# An antibody Fv on the helices of a hemerythrin family protein

An asparagine sits on one helix of our target, and five side-by-side or converging VH residues from two loops close around it in the starting model. The target is a hemerythrin family protein from Christensenella, and the binder is an antibody Fv. Every structure and every effect on binding we discuss is computed, and none has been measured.

Target sequence: MIDSEHRQLFQAISNLLDACSQGKGRTQIETTIQFLNNYVGKHFSGEERLQMESKYSDYPAHKRFRDGYKQKMAQVTNELTVNGVNVSSVDKVNEAAGLLVAHIHTEDKRLA

Starting Fv: VH: EVQLLQSGAELVRPGALVKLSCKASGFTYSGNFIHWVKQRPEQGLEWFGWIILKYGVAIYDPKFQGKASITADTSSNTAYLQLSSLTSEDTAVYYCAGQQLIGTGLQYWGQGTSVTVSS VL: DVLMTQTPLSLPVSLGDQASISCRSSQSVDEKYTLTFFEWYLQKPGQSPKLLIYKISNRASGVPDRFSGSGSGTDFTLKISRVEAEDLGVYYCFQFRDGLGTFGGGTKLEIK

The two are predicted to dock like this:
């Protein structure tokens, strides 16, 4: 069962994908991305602390993924800010959403 | 036009290994997803996994872990399904299905690959 | 694990009838902070499946407006306002939840 922080993250991603697929305005996209970046940052910090406390053997690999994901979301935010909603920015958002789904599903099973 | 072209029918013996392919073309987005679906004769659809084609990251239904391996070759835009330790229960049509954007459904389907495991 | 239960298993109709197919999920689509998507598919004899409805009620490209999807929570319905010969086949509901997909068992729409 996914915890409440993962559920909040999933809803934020769903809202972002809806906005992108519906062609909604730049301001709504930027607001959703900022919310997602803040939430993902808080969530990954919580996971990192739990992994260190449990001496989780895959910690270095999961930290690398989480740091890389934060970097990718920053790139997506910048792309949307500079160029707005277009094929390239939707592609990056979609890619980030897919990777996050895969990460959360895999990580939750290992930590649970 | 988006197309998923699957490899041809396979007739194999129990205990063998088979590798099926699904070549994707015409997708607008590079971060597309390929899903695999099994259908045994006169049975319903069974979803068993998907892959992020660009990164080769696969997720499986637990029932199919150890049986199935989903991989990708990004240079040829091709997803692969490898089935191991084949039994009569693996006799089925295997579909690949493509999804350009998460949340918009499995819009594109390959023609299916028939795998027959005969003793 | 998600369980998708379709009723009826077989639905005999006359051409021109209204048809209604139900799908019940063991896990709510409306569960807060869960990334989940609900879809309907049609498989005609000898063909690959075809997407009809995504995100509960959105018709896929090229799907006639006689098809409509509705529902929330755990209960979903596909309606066909006037059945035509090309509508015959097996209908499947599908939930993609937290990175895992599950099909319902199918409902065969057939002529009386």
């Amino acid at each position: 069962m996914i915890d409440s922080e993962h559920r909040q993250l999933f809803q934020a991603i769903s809202n972002l994908l809806d906005a992108c697929s519906q062609g909604k305005g730049r301001t709504q996209i930027e607001t959703t991305i900022q919310f997602l970046n803040n939430y993902v940052g808080k969530h990954f910090s919580g996971e990192e602390r739990l992994q260190m406390e449990s001496k989780y053997s895959d910690y270095p690999a999961h930290k690398r993924f989480r740091d890389g994901y934060k970097q990718k979301m920053a790139q997506v935010t910048n792309e949307l800010t500079v160029n707005g909603v277009n094929v390239s920015s939707v592609d990056k958002v979609n890619e980030a959403a897919g990777l996050l789904v895969a990460h959360i599903h895999t990580e939750d099973k290992r930590l649970a | 036009e988006v197309q998923l072209l699957q490899s041809g029918a396979e007739l194999v013996r129990p205990g063998a290994l088979v590798k099926l392919s699904c070549k994707a073309s015409g997708f607008t987005y590079s971060g597309n997803f390929i899903h695999w679906v099994k259908q045994r004769p006169e049975q319903g659809l069974e979803w068993f996994g998907w892959i992020i084609l660009k990164y080769g990251v696969a997720i499986y239904d637990p029932k199919f872990q150890g049986k199935a391996s989903i991989t990708a070759d990004t240079s040829s835009n091709t997803a692969y399904l490898q089935l191991s330790s084949l039994t009569s229960e693996d006799t089925a049509v295997y579909y690949c299905a493509g999804q350009q954007l998460i949340g918009t459904g499995l819009q594109y389907w390959g023609q299916g690959t028939s795998v027959t495991v005969s003793s | 694990d998600v369980l998708m239960t379709q009723t009826p298993l077989s639905l005999p109709v006359s051409l021109g009838d209204q048809a209604s197919i139900s799908c019940r999920s063991s896990q709510s689509v409306d569960e807060k902070y869960t990334l989940t998507f609900f879809e309907w598919y049609l498989q005609k004899p000898g063909q690959s499946p075809k997407l009809l409805i995504y995100k509960i009620s959105n018709r896929a490209s090229g799907v006639p407006d006689r098809f409509s999807g509705s529902g929330s929570g755990t209960d979903f319905t596909l309606k066909i306002s006037r059945v035509e010969a090309e509508d015959l086949g097996v209908y499947y509901c599908f939930q993609f939840r937290d990175g895992l997909g599950t099909f319902g068992g199918g409902t065969k729409l057939e002529i009386k």

Numbering runs sequentially along each chain. Binder residues carry a VH or VL label, and all others belong to the target. That asparagine is Asn94, and VH covers its helix from Val87 to His105. VL lies mainly along another helix, around Arg7, Phe10 and Ser14. Each step mutates the parent, the best design so far, and is judged against it.

## The VH loops and the Arg7 edge

Step 1 combines VH S30N and VH G103W, and the pair is computed to be favorable. In CDR-H1, VH Asn30 hydrogen-bonds to Asp91 just as the serine does. In CDR-H3, a glycine with no stable contact gives way to a tryptophan lying against Leu17, Ser21 and Val90. Covering this largely nonpolar surface plausibly helps, though the step cannot apportion credit. Both mutations carry forward.

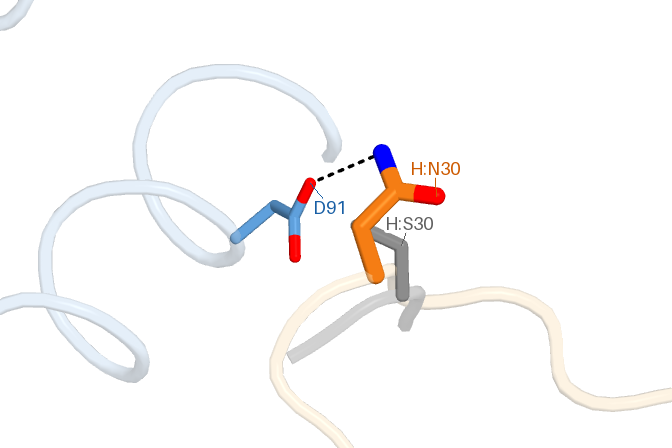
VH S30N beside Asp91, with the old side chain gray, the new one orange and target residues blue. Only one of the repeated predictions is pictured each time, with dashes for its possible hydrogen bonds; the text follows the consensus of the predictions, so the two can differ.

Step 2, VL Y33V with VL G99N, is computed to be unfavorable. VL Tyr33 in CDR-L1 rests on Arg7, Gln8 and Gln11, with a backbone hydrogen bond to Gln11, whereas valine only grazes Arg7 and Phe10. The asparagine in CDR-L3 adds no firm contact, and CDR-H2 loses packing on Leu99, Val101 and Ala102. We keep the parent.

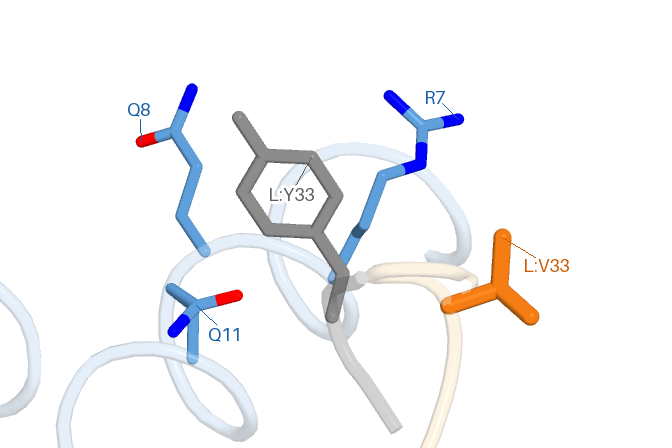
VL Y33V near Arg7, Gln8 and Gln11.

In step 3, VL Y33G alone is computed to be favorable. The ring's packing disappears, but the backbone now hydrogen-bonds to Arg7 as well as Gln11, and VL Leu35 reaches Leu17. Glycine's flexibility may let the loop settle against the helix. This becomes the parent.

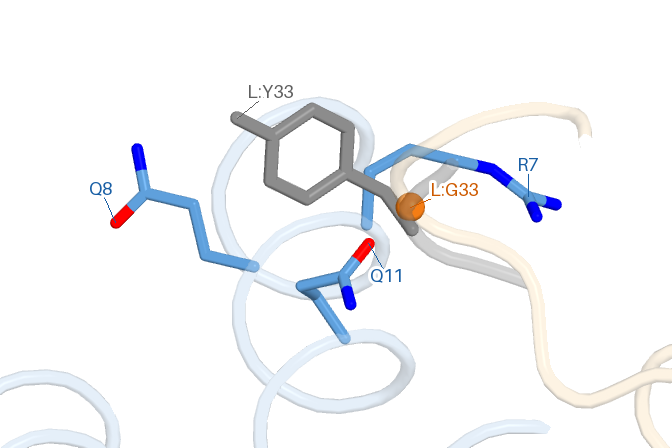
VL Y33G near Arg7, Gln8 and Gln11.

For step 4, VL T34M plus VL L35M, the computed effect is unfavorable. VL Met34 packs against Arg7, which the threonine only brushes. VL Leu35 covers Phe10, Ile13, Ser14 and Leu17, and methionine trades the last two for Ala97 and Val101. Branched leucine may fit this patch better, but either mutation could be responsible, and neither stays.

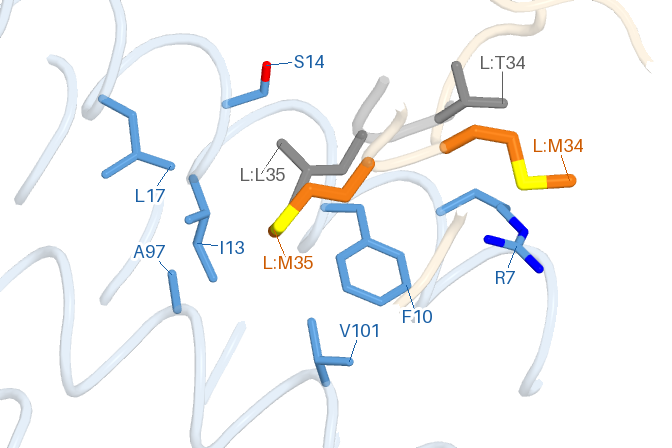
VL T34M and L35M among Arg7, Phe10, Ile13, Ser14, Leu17, Ala97 and Val101.

Step 5, VH N30Y, is computed to be neutral. Tyrosine keeps the backbone hydrogen bond to Asp91 and gives up the side-chain one, which suggests that the latter contributes little. The parent keeps its asparagine.

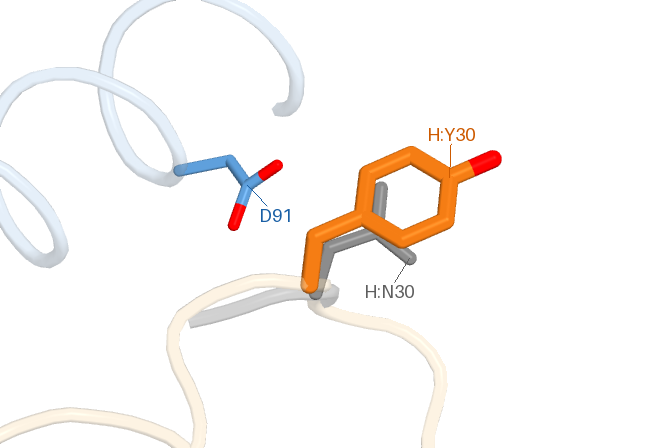
VH N30Y beside Asp91.

Step 6 pairs VH L101G with VL T34S and is computed to be unfavorable. VH Leu101 in CDR-H3 packs against Val90 and Asn94, while glycine scarcely reaches Asn94. CDR-H1 also loses two hydrogen bonds to Asp91. Serine, like threonine, makes only glancing contacts, so the missing leucine is the likelier cause, though it is not tested alone. We drop both.

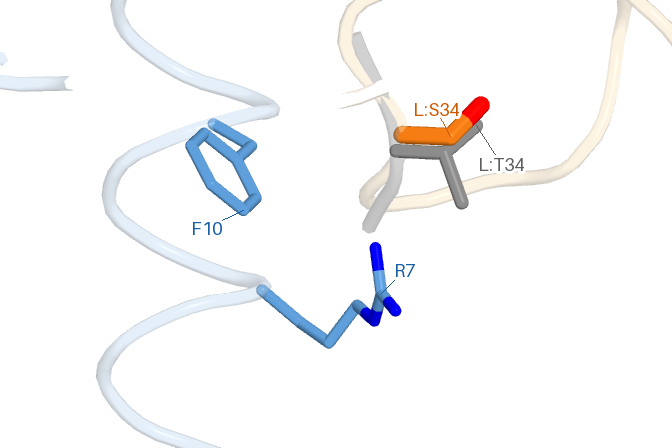
VL T34S near Arg7 and Phe10.

## The charged residues Arg7 and Asp91

Together, VL G33E and VL D98N in step 7 are computed to be unfavorable. The salt bridge to Arg7 passes from VL Asp98 in CDR-L3 to the new glutamate. Meanwhile VL position 33 loses both backbone hydrogen bonds, and VL Leu35 leaves Ile13 and Leu17. The new ion pair apparently cannot make up for a poorly seated loop, and the parent stands.

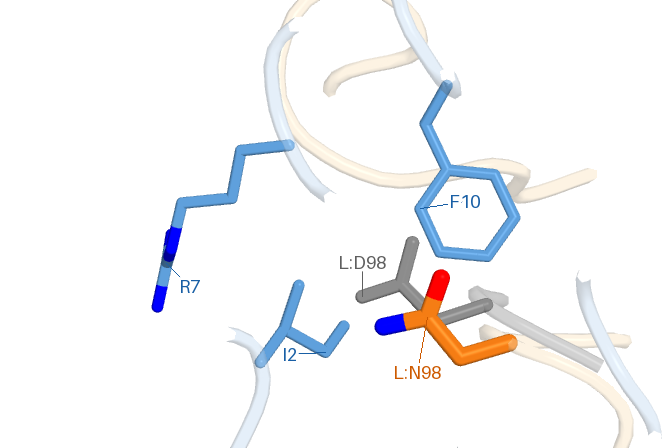
VL D98N near Ile2, Arg7 and Phe10.

Step 8 takes VL D98N with VH N32F, and the computed result is essentially unchanged. Neither residue at VH position 32 holds a contact. VL Asn98 loses the salt bridge but keeps the Phe10 packing and the backbone hydrogen bond to His105, while VL Glu31 and VL Lys32 engage Arg7 instead. This points toward the glutamate as the problem in step 7. Neither mutation is kept.

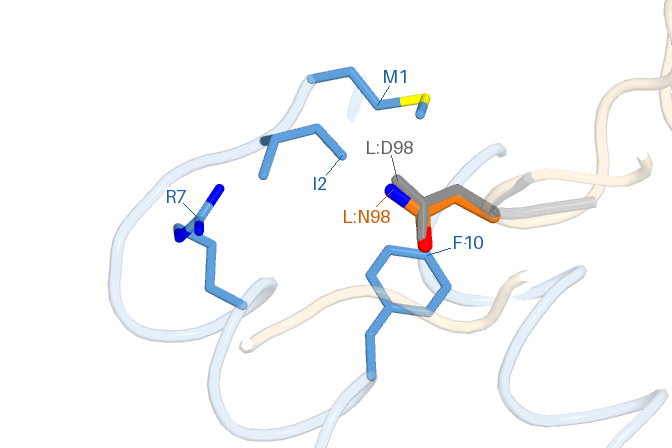
VL D98N near Met1, Ile2, Arg7 and Phe10.

VH Y29D, step 9, is also computed to be neutral. The tyrosine lies on Val87, Val90 and Asp91, while aspartate makes no lasting contact, and neighboring CDR-H1 hydrogen bonds to Asp91 vanish. VH Ile102 gains Ala97, but the contacts do not really explain why so much loss costs so little. The tyrosine stays.

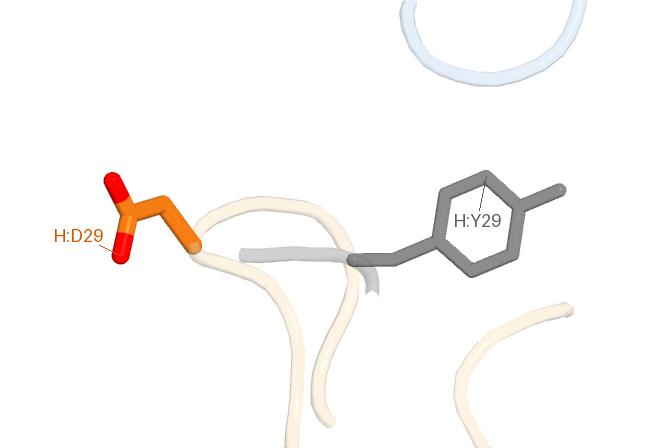
VH Y29D, with the old binder laid onto the new pose and no target residue close enough to draw.

## The surface between the helices and its VL border

Step 10 makes VH I102F, which is computed to be favorable. Isoleucine packs against Leu17 and hydrogen-bonds to Asn94 through its backbone. Phenylalanine keeps both contacts and extends over Ala97 and Gly98. Those small residues presumably leave room for a flat ring to span the two helices. This is our new parent.

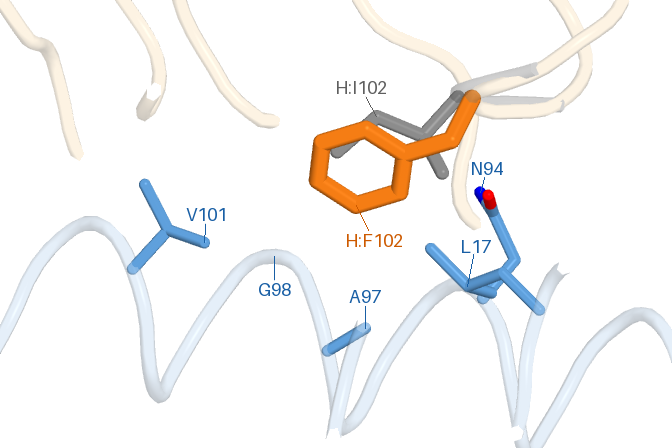
VH I102F among Leu17, Asn94, Ala97, Gly98 and Val101.

In step 11, VL D98R is computed to be strongly unfavorable. The Phe10 and His105 contacts survive, and Ile2 is added, but the salt bridge is replaced by a positive charge close to Arg7. Repulsion is the natural reading, and we keep the aspartate.

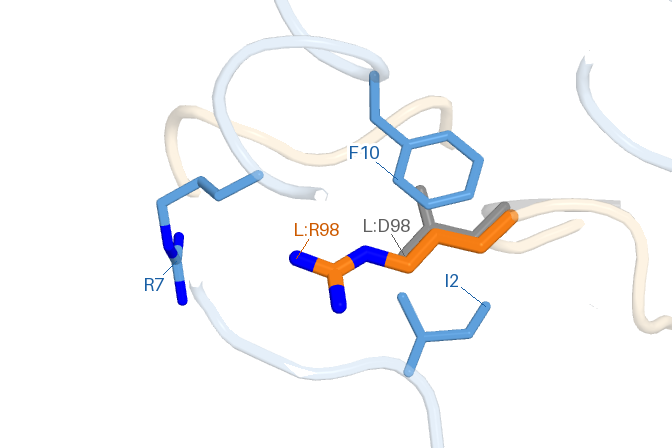
VL D98R near Ile2, Arg7 and Phe10.

Step 12 restores two starting residues, VH N30S and VL G33Y, with a computed effect that is neutral. Serine bonds to Asp91 as asparagine does. Tyrosine regains its packing on Arg7, Gln8 and Gln11, and this time holds both backbone hydrogen bonds. Those bonds may therefore matter more than glycine itself. The parent is unchanged.

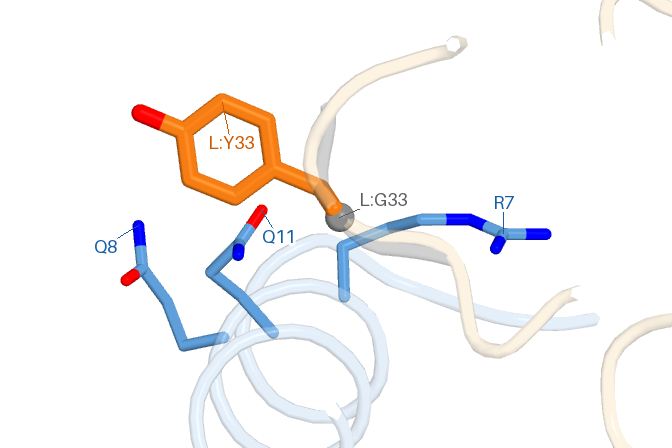
VL G33Y near Arg7, Gln8 and Gln11.

With VL D98H in step 13, computed binding stays about level. Histidine, usually uncharged, gives up the salt bridge but retains Phe10 and His105, and the VL Lys32 backbone picks up Arg7. The bridge seems dispensable so long as no positive charge takes its place. We stay with the parent.

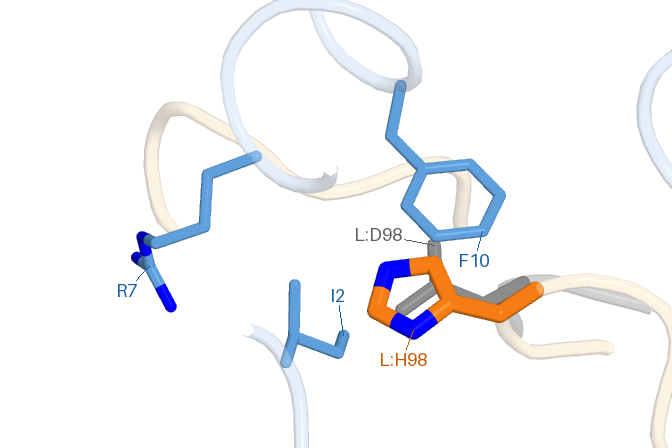
VL D98H near Ile2, Arg7 and Phe10.

Step 14, VL G99L, is computed to be unfavorable. Glycine only skims Val101 and His105, whereas leucine presses on Ile2, Phe10 and Val101. The Fv shifts, and in CDR-H2, VH Tyr55 loses its hydrogen bonds to Lys72 and Glu95 while VH Ile52 moves from Leu99 to Val101. The added bulk seems to disturb the wider fit, and the glycine stays.

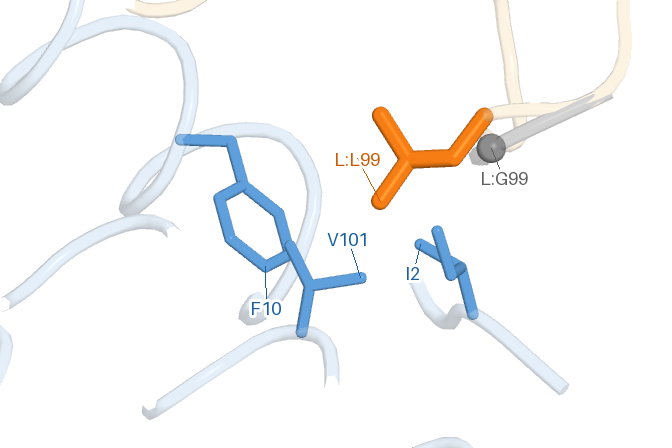
VL G99L near Ile2, Phe10 and Val101, with the old binder laid onto the new pose.

For VL L35G in step 15, the computed outcome is strongly unfavorable. Leucine's packing on Phe10, Ile13, Ser14 and Leu17 shrinks to a faint touch on Phe10. VH Phe102 also loses Leu17, and VH Leu101 loses Val90, despite a few gains elsewhere. The leucine appears to anchor a shared hydrophobic cluster, and we retain it.

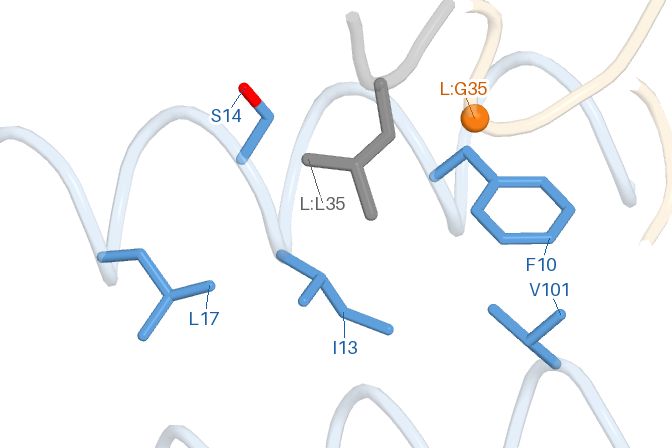
VL L35G among Phe10, Ile13, Ser14, Leu17 and Val101.

Step 16, VL G33D, is computed to be strongly unfavorable. Aspartate packs against Arg7 and Gln11 without forming a salt bridge. The backbone hydrogen bond to Arg7 goes, and VL Leu35 slips off Leu17. As with glutamate, an acid here seems to unseat the loop, so the parent stands.

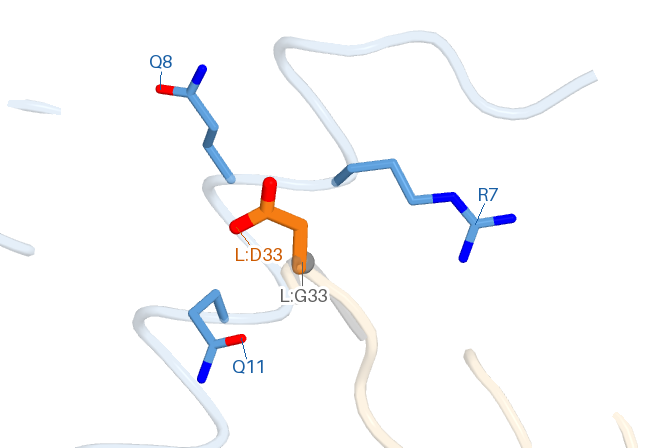
VL G33D near Arg7, Gln8 and Gln11.

## What this target wants

The best design overall comes from step 10 and carries VH S30N, VH I102F, VH G103W and VL Y33G. Its predicted binding is far better than that of the starting Fv, and its interface is modelled with confidence.

Final Fv: VH: EVQLLQSGAELVRPGALVKLSCKASGFTYNGNFIHWVKQRPEQGLEWFGWIILKYGVAIYDPKFQGKASITADTSSNTAYLQLSSLTSEDTAVYYCAGQQLFWTGLQYWGQGTSVTVSS VL: DVLMTQTPLSLPVSLGDQASISCRSSQSVDEKGTLTFFEWYLQKPGQSPKLLIYKISNRASGVPDRFSGSGSGTDFTLKISRVEAEDLGVYYCFQFRDGLGTFGGGTKLEIK

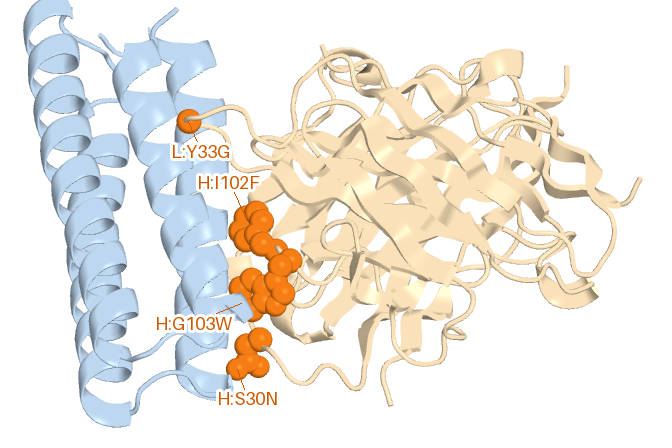
The whole final complex, with the target pale blue, the binder pale orange and side chains that differ from the start as orange spheres.

The predictions favor a hydrophobic core around Leu17. They call for leucine at VL 35, over Phe10 and Ile13, and an aromatic ring at VH 102, over Ala97 and Gly98. VH Trp103 and VH Leu101 extend that cover to Val90, although each is tested only in a paired step.

Around the core, the favored model holds Asn94 with backbone hydrogen bonds from VH 31, 100 and 102, and meets Glu95 with VH Lys54 and VH Tyr55, which these steps leave unmutated. VL 33 does best when its backbone reaches both Arg7 and Gln11, as it does with glycine and, in the later background, tyrosine. VL 99 is best left as glycine. VL 98 accepts aspartate or a neutral polar residue, and VH 29 and 30 tolerate the changes tried.

The predictions argue against a positive charge at VL 98, an acid at VL 33, bulk at VL 99 and, along with these, any loss of the hydrophobic side chain at VL 35.